Interviewer: How does a helical binder grip a site made mostly of loops, where glycines expose bare backbone and acidic side chains sit beside small nonpolar patches? The target is a DUF6970 domain-containing protein from Cytophagales.

Its sequence is: MRLVGLLILGIVFLSSSCKEENADIKEVPDCINALIEEIKAEPVWNPPAKVYQYQFEGETVYFVPQRCCDIPGTLYNESCQAICAPDGGLTGGGDGKCPNFFDDSTNEKLIWEDNRSE

The starting minibinder, 78 residues long, is: GLSEEERERYIKIFDETKDEIERVQARLQILQGIMRGLLAQKGAGDKEYKRYRRDYMRDMETYKYLKEKYRKLWLKLQ

In silico complex, binder last:
């Protein structure tokens, strides 16, 4: 009876640790990669572009920070539809459609950064 | 030294960078006004105040970047 309890715990422990860590590598949408390629085809932005990944409201989203000048940051869903501008714009504060984004988003990852000089 | 074409290109970028610096400075002033009002009315712990403060800090980093870019361009054109 005591040996059966140990085997059950060992099986559960092994199965929970291996499968979930690789999902993030496969989840960058092709349309986000296409967006990055379009940015690379342009002159380097001011400041240079970045793409971040977050979890927000139960979904994976992609944030491209503002660029000078008066161009706000853009938050995209996994289908590359623009959801909102979380910050930036002419008067700051974004477009008001996602006022809680930076407070409520989690799991920030920098997935690409433009490192071209000049 | 720079070719004539390179010099003309750098002069254009130099002038555009100056304009961008002025635009960021203007926005920093707007954000400071908004932040002062929120600080007086709601205090430093207010979520709206913190949101605009985040915008201000991001614009300060852009300002620093543009000022350094401007300095480097000025040196290239000497």
């Amino acid at each position: 009876m005591r040996l059966v309890g140990l085997l059950i715990l060992g099986i559960v422990f092994l199965s929970s640790s291996c499968k979930e860590e690789n999902a993030d590598i496969k989840e960058v949408p092709d349309c986000i990669n296409a967006l990055i390629e379009e940015i690379k085809a342009e002159p380097v932005w001011n400041p240079p572009a970045k793409v971040y990944q977050y979890q927000f409201e139960g979904e994976t989203v992609y944030f491209v920070p503002q660029r000078c000048c008066d161009i706000p940051g853009t938050l995209y869903n996994e289908s590359c539809q623009a959801i909102c501008a979380p910050d930036g714009g002419l008067t700051g504060g974004g477009d008001g459609k996602c006022p809680n984004f930076f407070d409520d988003s989690t799991n920030e990852k920098l997935i690409w950064e433009d490192n071209r000089s000049e | 030294g720079l070719s004539e074409e390179e010099r003309e290109r750098y002069i254009k970028i130099f002038d555009e960078t100056k304009d961008e610096i002025e635009r960021v400075q203007a926005r920093l002033q707007i954000l400071q006004g908004i932040m002062r009002g929120l600080l007086a009315q709601k205090g430093a712990g207010d979520k709206e105040y913190k949101r605009y403060r985040r915008d201000y800090m991001r614009d300060m980093e852009t300002y620093k970047y543009l000022k350094e870019k401007y300095r480097k361009l000025w040196l290239k054109l000497q």

Designer: It needs hydrogen bonds for the backbone and close packing for the patches. Every structure and binding outcome here is computed rather than measured. Each mutant is built on and compared with the incumbent, the best design so far. Swapped residues are always the binder's, and the residues they touch are the target's.

Interviewer: Ile34, on the first helix, grazes target Thr91, and Arg51, on the second, rests on Pro99. What happens to binding with Ile34 to Gln and Arg51 to Trp?

Designer: It likely drops sharply, and no reliable pose emerges. Tryptophan may fit poorly by Pro99, but either swap could be responsible.

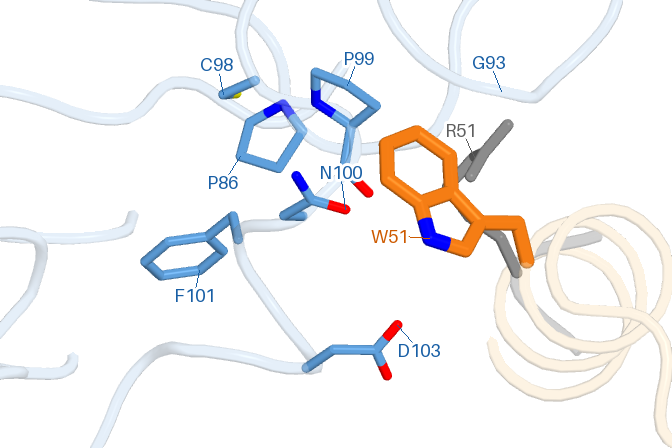
Arg51 to Trp is overlaid on the incumbent's pose near target Gly93 and Pro99, with the old side chain gray, the new orange and the target blue. Dashes in these pictures mark polar contacts in a single prediction; the discussion ignores those that don't recur across predictions.

Interviewer: Arg27 hydrogen-bonds to target Gly89's backbone, Leu31 grazes Thr91 and Gly92, and Tyr10 and Lys76 brush Glu118. Would ordering Tyr10 to Arg, Arg27 to Tyr, Leu31 to Ala and Lys76 to Arg give me a better binder?

Designer: No, a far worse one is predicted, without a dependable pose. A rigid ring and a shortened neighbour may suit the glycine-rich loop poorly.

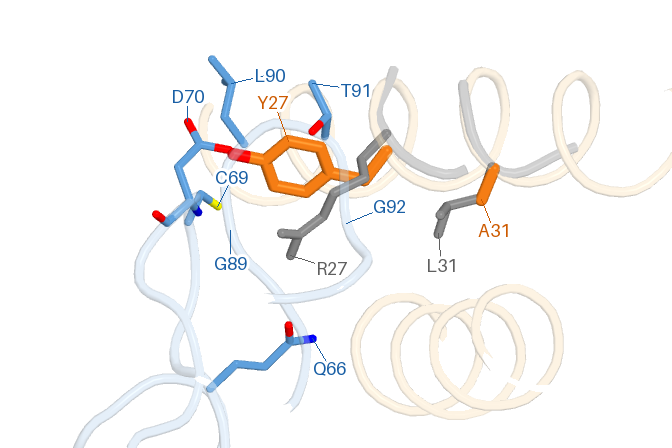
Arg27 to Tyr and Leu31 to Ala are overlaid near target Gly89, Thr91 and Gly92.

Interviewer: Arg23 touches target Cys69, Tyr52 covers Gly92 and Gly93, Asp55 bonds to the Gly88 and Gly93 backbone, and Tyr65 spans Asn46, Pro47 and Pro48. Do Arg23 to Glu, Tyr52 to Val, Asp55 to Glu and Tyr65 to Ser reduce the hold?

Designer: Yes, the predicted hold is greatly reduced, and placement becomes uncertain. Removing two rings plausibly strips away packing surface.

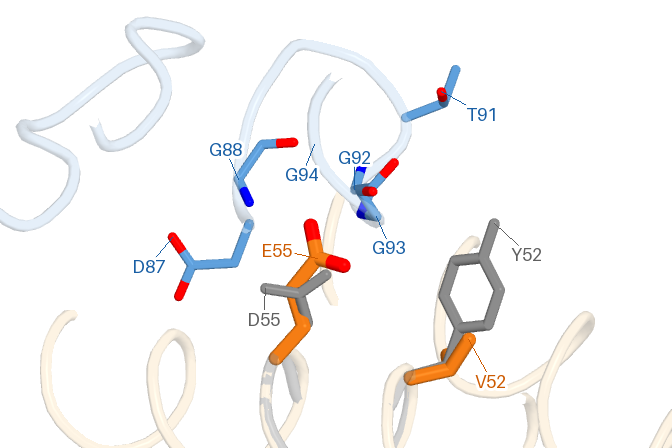
Asp55 to Glu and Tyr52 to Val are overlaid near target Asp87, Gly92 and Gly93.

Interviewer: Arg58 forms a salt bridge with target Asp87, and both it and Asp59 contact Gln66. What happens with Arg58 to Glu and Asp59 to Ala?

Designer: Binding likely falls steeply, with no trustworthy pose. Glutamate may turn attraction to Asp87 into repulsion.

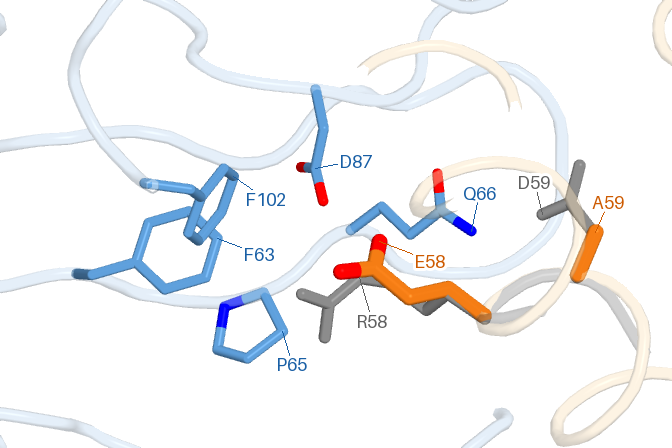
Arg58 to Glu and Asp59 to Ala are overlaid near target Gln66 and Asp87.

Interviewer: Would Arg27 to Asn and Ile34 to Asn, changing the partners of target Gly89 and Thr91, make a better binder?

Designer: No, the prediction is far worse, with no settled pose. Asparagine may be too short at 27, too polar at 34, or both.

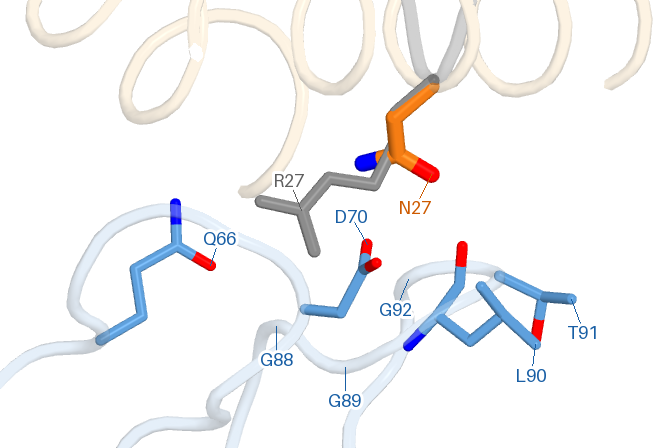
Arg27 to Asn is overlaid near target Gly89 and Leu90.

Interviewer: Ile30 has no steady contact, while Tyr52 lies on target Gly92 and Gly93. Do Ile30 to Val and Tyr52 to Arg loosen the hold?

Designer: No, the predicted hold becomes firmer, and this mutant becomes the incumbent. Arg52 keeps that packing and hydrogen-bonds to the Thr91 backbone, Val30 brushes Leu90, and binder Ile34 settles against Thr91. Arginine plausibly suits exposed carbonyls, though neither swap is isolated.

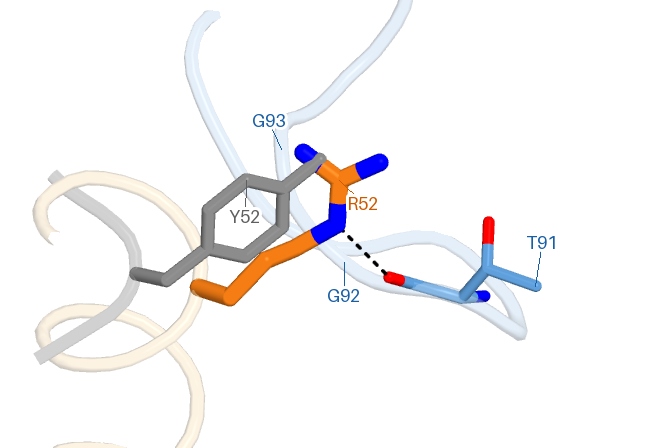
Tyr52 to Arg is shown with target Thr91, Gly92 and Gly93.

Interviewer: Glu20, on the first helix, hydrogen-bonds to target Asn46 and lies against Cys68 and Cys69. What happens with Glu20 to Met?

Designer: Binding likely rises greatly, so the swap is kept. Met20 packs against all three, and binder Thr62 gains contact with Pro47. A flexible nonpolar chain probably covers the cysteines without the cost of burying a charge.

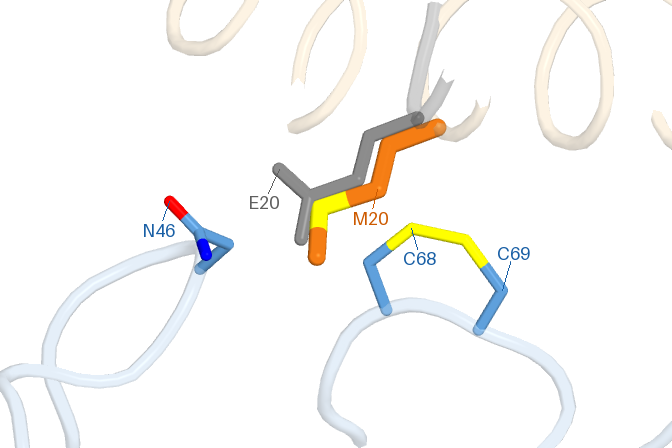
Glu20 to Met is shown with target Asn46, Cys68 and Cys69.

Interviewer: Met20 covers that patch, Asp55 bonds to the target's glycine-rich loop, and Gly37 and Met60 lack steady contacts. Would ordering Met20 to Gln, Gly37 to Val, Asp55 to Thr and Met60 to Gln improve the binder?

Designer: No, a worse binder is expected. Gln20 hydrogen-bonds to Asn46, and Thr55 bonds to the Gly88 and Gly92 backbone. Returning a polar group to the cysteines may contribute.

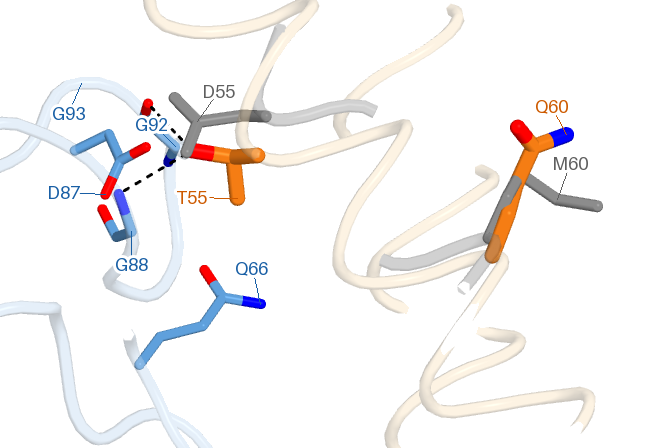
Asp55 to Thr and Met60 to Gln are shown with target Gln66, Gly88 and Gly92.

Interviewer: Arg27, Arg52 and Asp55 bond to the target loop's backbone, while Arg54 meets Phe102 and Asp103. Do Arg27 to Tyr, Arg52 to Asn, Arg54 to Tyr and Asp55 to Asn weaken the hold?

Designer: Yes, the modelled hold is much weaker. Tyr27 and Asn55 still bond to backbone, but Asn52 only grazes Thr91, and Tyr54 keeps Phe102 without the Asp103 salt bridge. Losing three arginines may hurt at this acidic site.

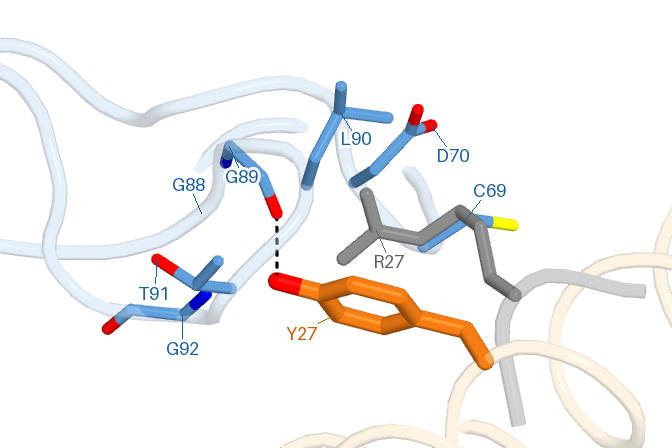
Arg27 to Tyr is shown with target Cys69, Asp70, Gly89 and Gly92.

Interviewer: Lys47 brushes target Asn100, Arg58 pairs with Asp87, Thr62 touches Pro47, and Leu66 touches Asn46. What happens with Lys47 to Glu, Arg58 to Trp, Thr62 to Gln and Leu66 to Ile?

Designer: Binding likely plunges. Without a reliable pose, crowding and added negative charge are only guesses.

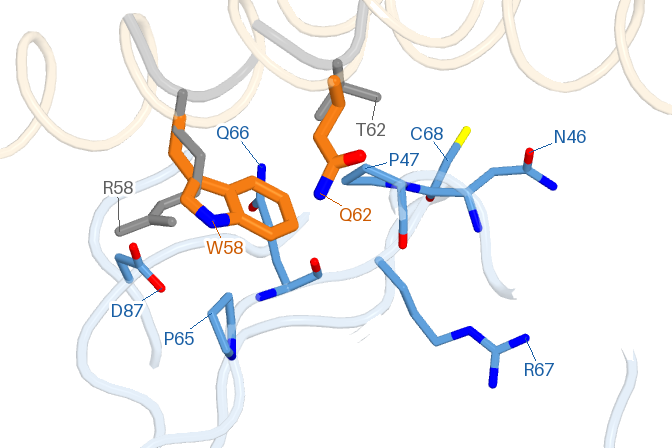
Arg58 to Trp and Thr62 to Gln are overlaid near target Pro47, Gln66 and Asp87.

Interviewer: Leu31 skims the target loop, Arg51 meets Gly93 and Pro99, Tyr65 covers Asn46 through Pro48, and Leu66 touches Asn46. Would Leu31 to Phe, Arg51 to Leu, Tyr65 to Lys and Leu66 to Ile give a better binder?

Designer: No, a far worse one is predicted, with uncertain placement. Leucine cannot replace Arg51's hydrogen bond to Gly93, and lysine offers the prolines no flat face; both may matter.

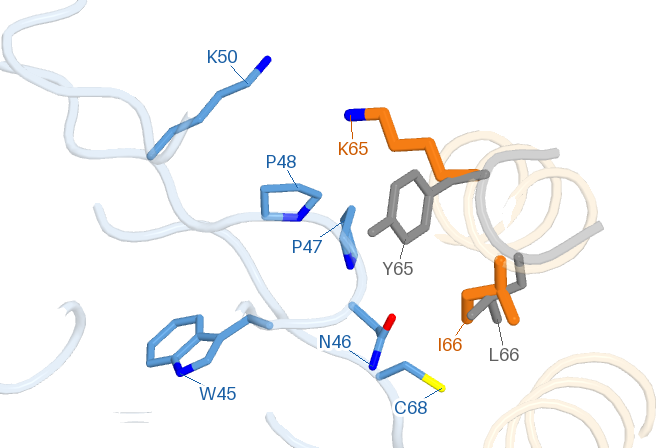
Tyr65 to Lys and Leu66 to Ile are overlaid near target Asn46, Pro47 and Pro48.

Interviewer: Val30 touches target Thr91, Arg51 bonds to Gly93, and Leu66 and Lys69 meet Asn46. Do Val30 to Phe, Arg51 to Trp, Leu66 to Met and Lys69 to Arg reduce the hold?

Designer: Yes, the computed hold is greatly reduced. Phe30, Met66 and Arg69 keep those partners, but Trp51 loses the backbone bond and Pro99. Binder Ile34 and Arg52 also lose packing, suggesting a disturbed fit along the loop.

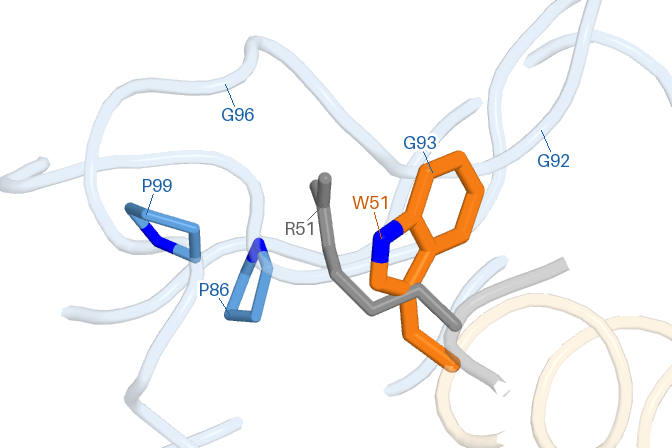
Arg51 to Trp is shown with target Gly93 and Pro99.

Interviewer: Arg23 meets target Cys69 and Asp70, Leu31 and Asp55 face the glycine-rich loop, and Tyr65 spans Asn46 through Pro48. What happens with Arg23 to Leu, Leu31 to Ile, Asp55 to Ser and Tyr65 to Leu?

Designer: Binding likely goes down. Ile31 packs against the loop and Ser55 bonds to Gln66, but Leu65 reaches only Pro47. That smaller footprint, plus the lost Asp70 salt bridge and loop hydrogen bonds, may outweigh the gains.

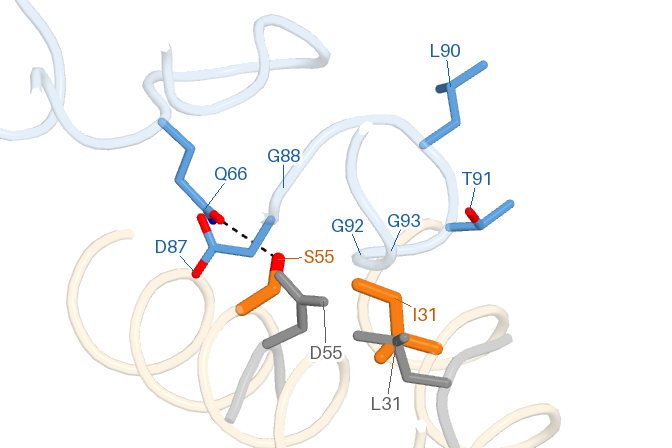
Asp55 to Ser and Leu31 to Ile are shown with target Gln66, Thr91 and Gly92.

Interviewer: Leu31 only grazes target Thr91 and Gly92. Would Leu31 to Val alone give a better binder?

Designer: No, a worse one is predicted. Val31 makes no steady contact, and binder Ile34 and Arg52 lose loop packing. Leucine's reach apparently supports its neighbours.

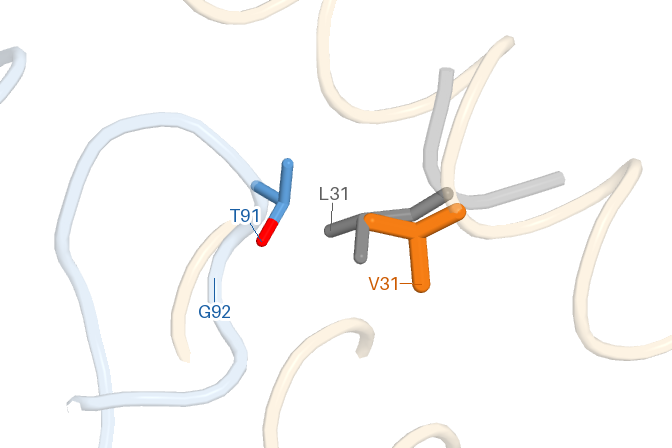
Leu31 to Val is shown with target Thr91 and Gly92.

Interviewer: Ile34 rests on target Thr91, and Arg52 bonds to that threonine's backbone. Do Ile34 to Ser and Arg52 to Tyr loosen the hold?

Designer: Yes, the predicted hold is reduced. Ser34 loses contact and Tyr52 merely brushes Thr91, so that residue is probably less well anchored.

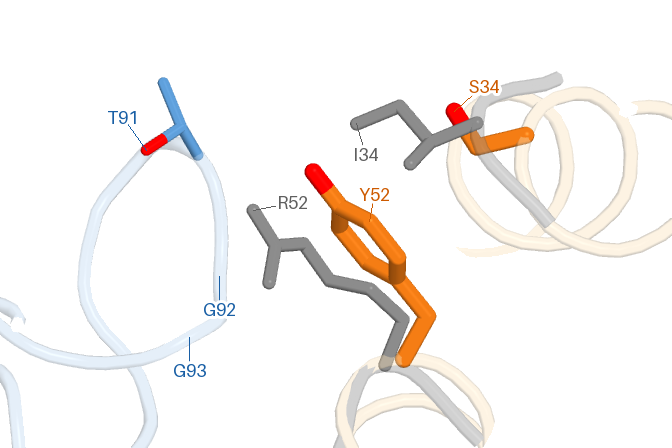
Arg52 to Tyr and Ile34 to Ser are shown with target Thr91, Gly92 and Gly93.

Interviewer: Arg27 bonds to target Gly89's backbone. What happens with Arg27 to Gln?

Designer: Binding likely stays about the same, and the incumbent keeps arginine. Gln27 preserves the bond, suggesting that reach and hydrogen bonding matter more here than charge.

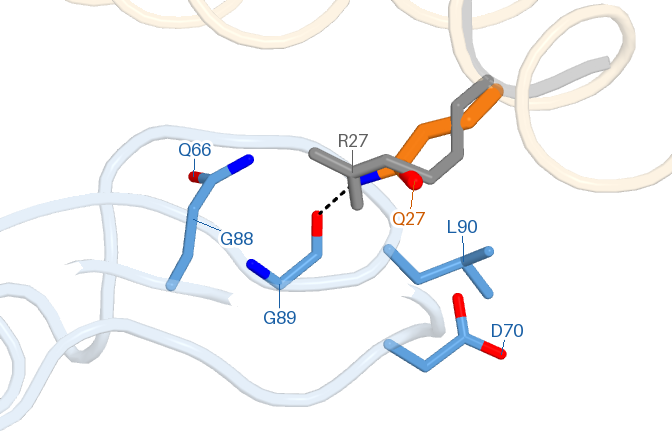
Arg27 to Gln is shown with target Gln66 and Gly89.

Interviewer: Ile34 touches target Thr91, Arg58 pairs with Asp87, Asp59 bonds to Gln66, and Tyr65 covers Asn46 through Pro48. Would ordering Ile34 to Val, Arg58 to Gln, Asp59 to Ala and Tyr65 to Trp give a better binder?

Designer: Yes, a better one is predicted, and it becomes the incumbent. Val34 and Trp65 retain those contacts, Gln58 only grazes Gln66 and Asp87, and Ala59 loses contact. Binder Arg27 gains bonds to Gln66 and the Cys69 backbone. These and the broader ring may help, but no single swap can be credited.

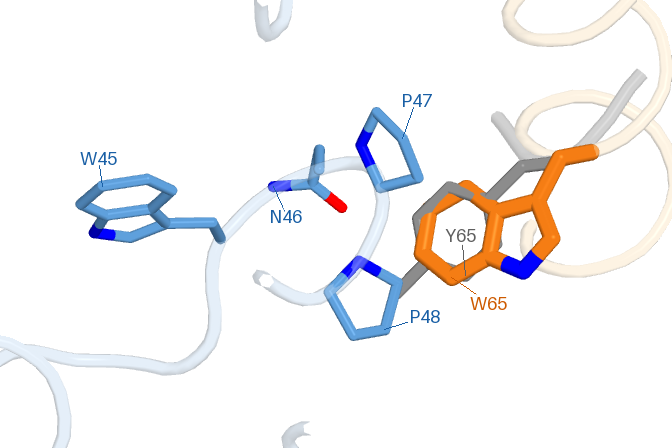
Tyr65 to Trp is shown with target Asn46, Pro47 and Pro48.

Interviewer: Arg27 now bonds to target Gln66, Cys69 and Gly89, and Lys47 to Asn100. Do Arg27 to Tyr and Lys47 to Thr reduce the hold?

Designer: Yes, the predicted hold falls sharply. Of those bonds, only the one to Gly89 survives, and binder Val30, Leu31 and Val34 lose loop packing. The ring may displace the first helix, though losing Asn100 could also count.

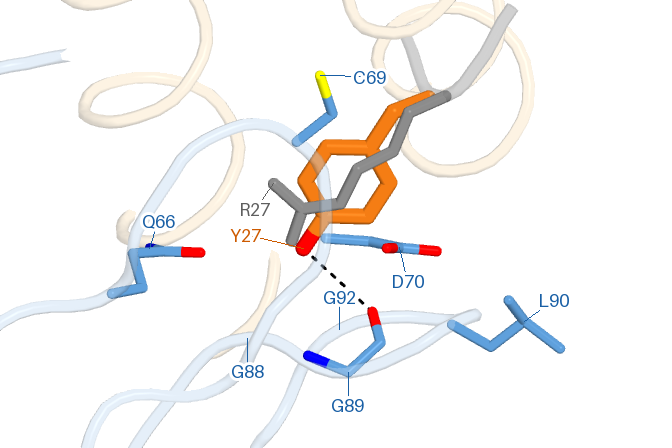
Arg27 to Tyr is shown with target Gln66, Cys69, Asp70 and Gly89.

Interviewer: Which design is best overall?

Designer: The one carrying Glu20 to Met, Ile30 to Val, Ile34 to Val, Tyr52 to Arg, Arg58 to Gln, Asp59 to Ala and Tyr65 to Trp. It is predicted to bind far better than the start, with a confidently modelled interface.

Its sequence is: GLSEEERERYIKIFDETKDMIERVQARLQVLQGVMRGLLAQKGAGDKEYKRRRRDYMQAMETYKWLKEKYRKLWLKLQ

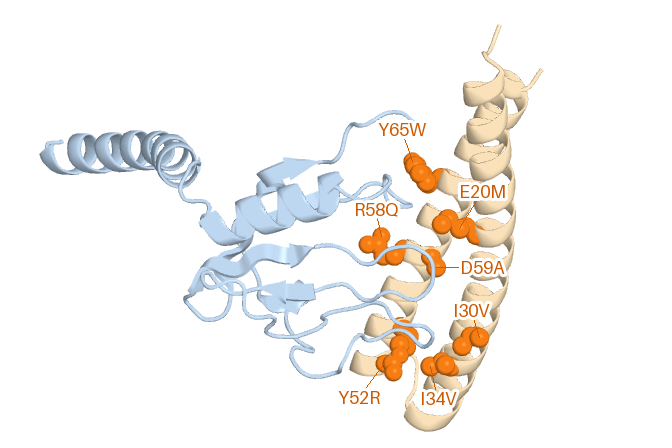
The whole final complex shows the target in pale blue and the binder in pale orange, with changed side chains as orange spheres.

Interviewer: What does this target want from a binder?

Designer: The predictions most clearly favor nonpolar methionine at binder position 20, against target Cys68 and Cys69. They also favor an aromatic face at 65 over Pro47 and Pro48, with binder Leu66 and Lys69 meeting Asn46.

Around target Leu90 and Thr91, they favor aliphatic chains at 30, 31 and 34, with leucine over valine at 31. The loop's backbone suits long hydrogen-bond donors, namely arginine at 51 and 52 and arginine or possibly glutamine at 27, alongside binder Asp55. The salt bridge from 58 appears dispensable.

They disfavor tyrosine at 27, tryptophan at 51, glutamate at 58, polar residues at 34 and losing the ring at 65, although each of those warnings comes from combined swaps.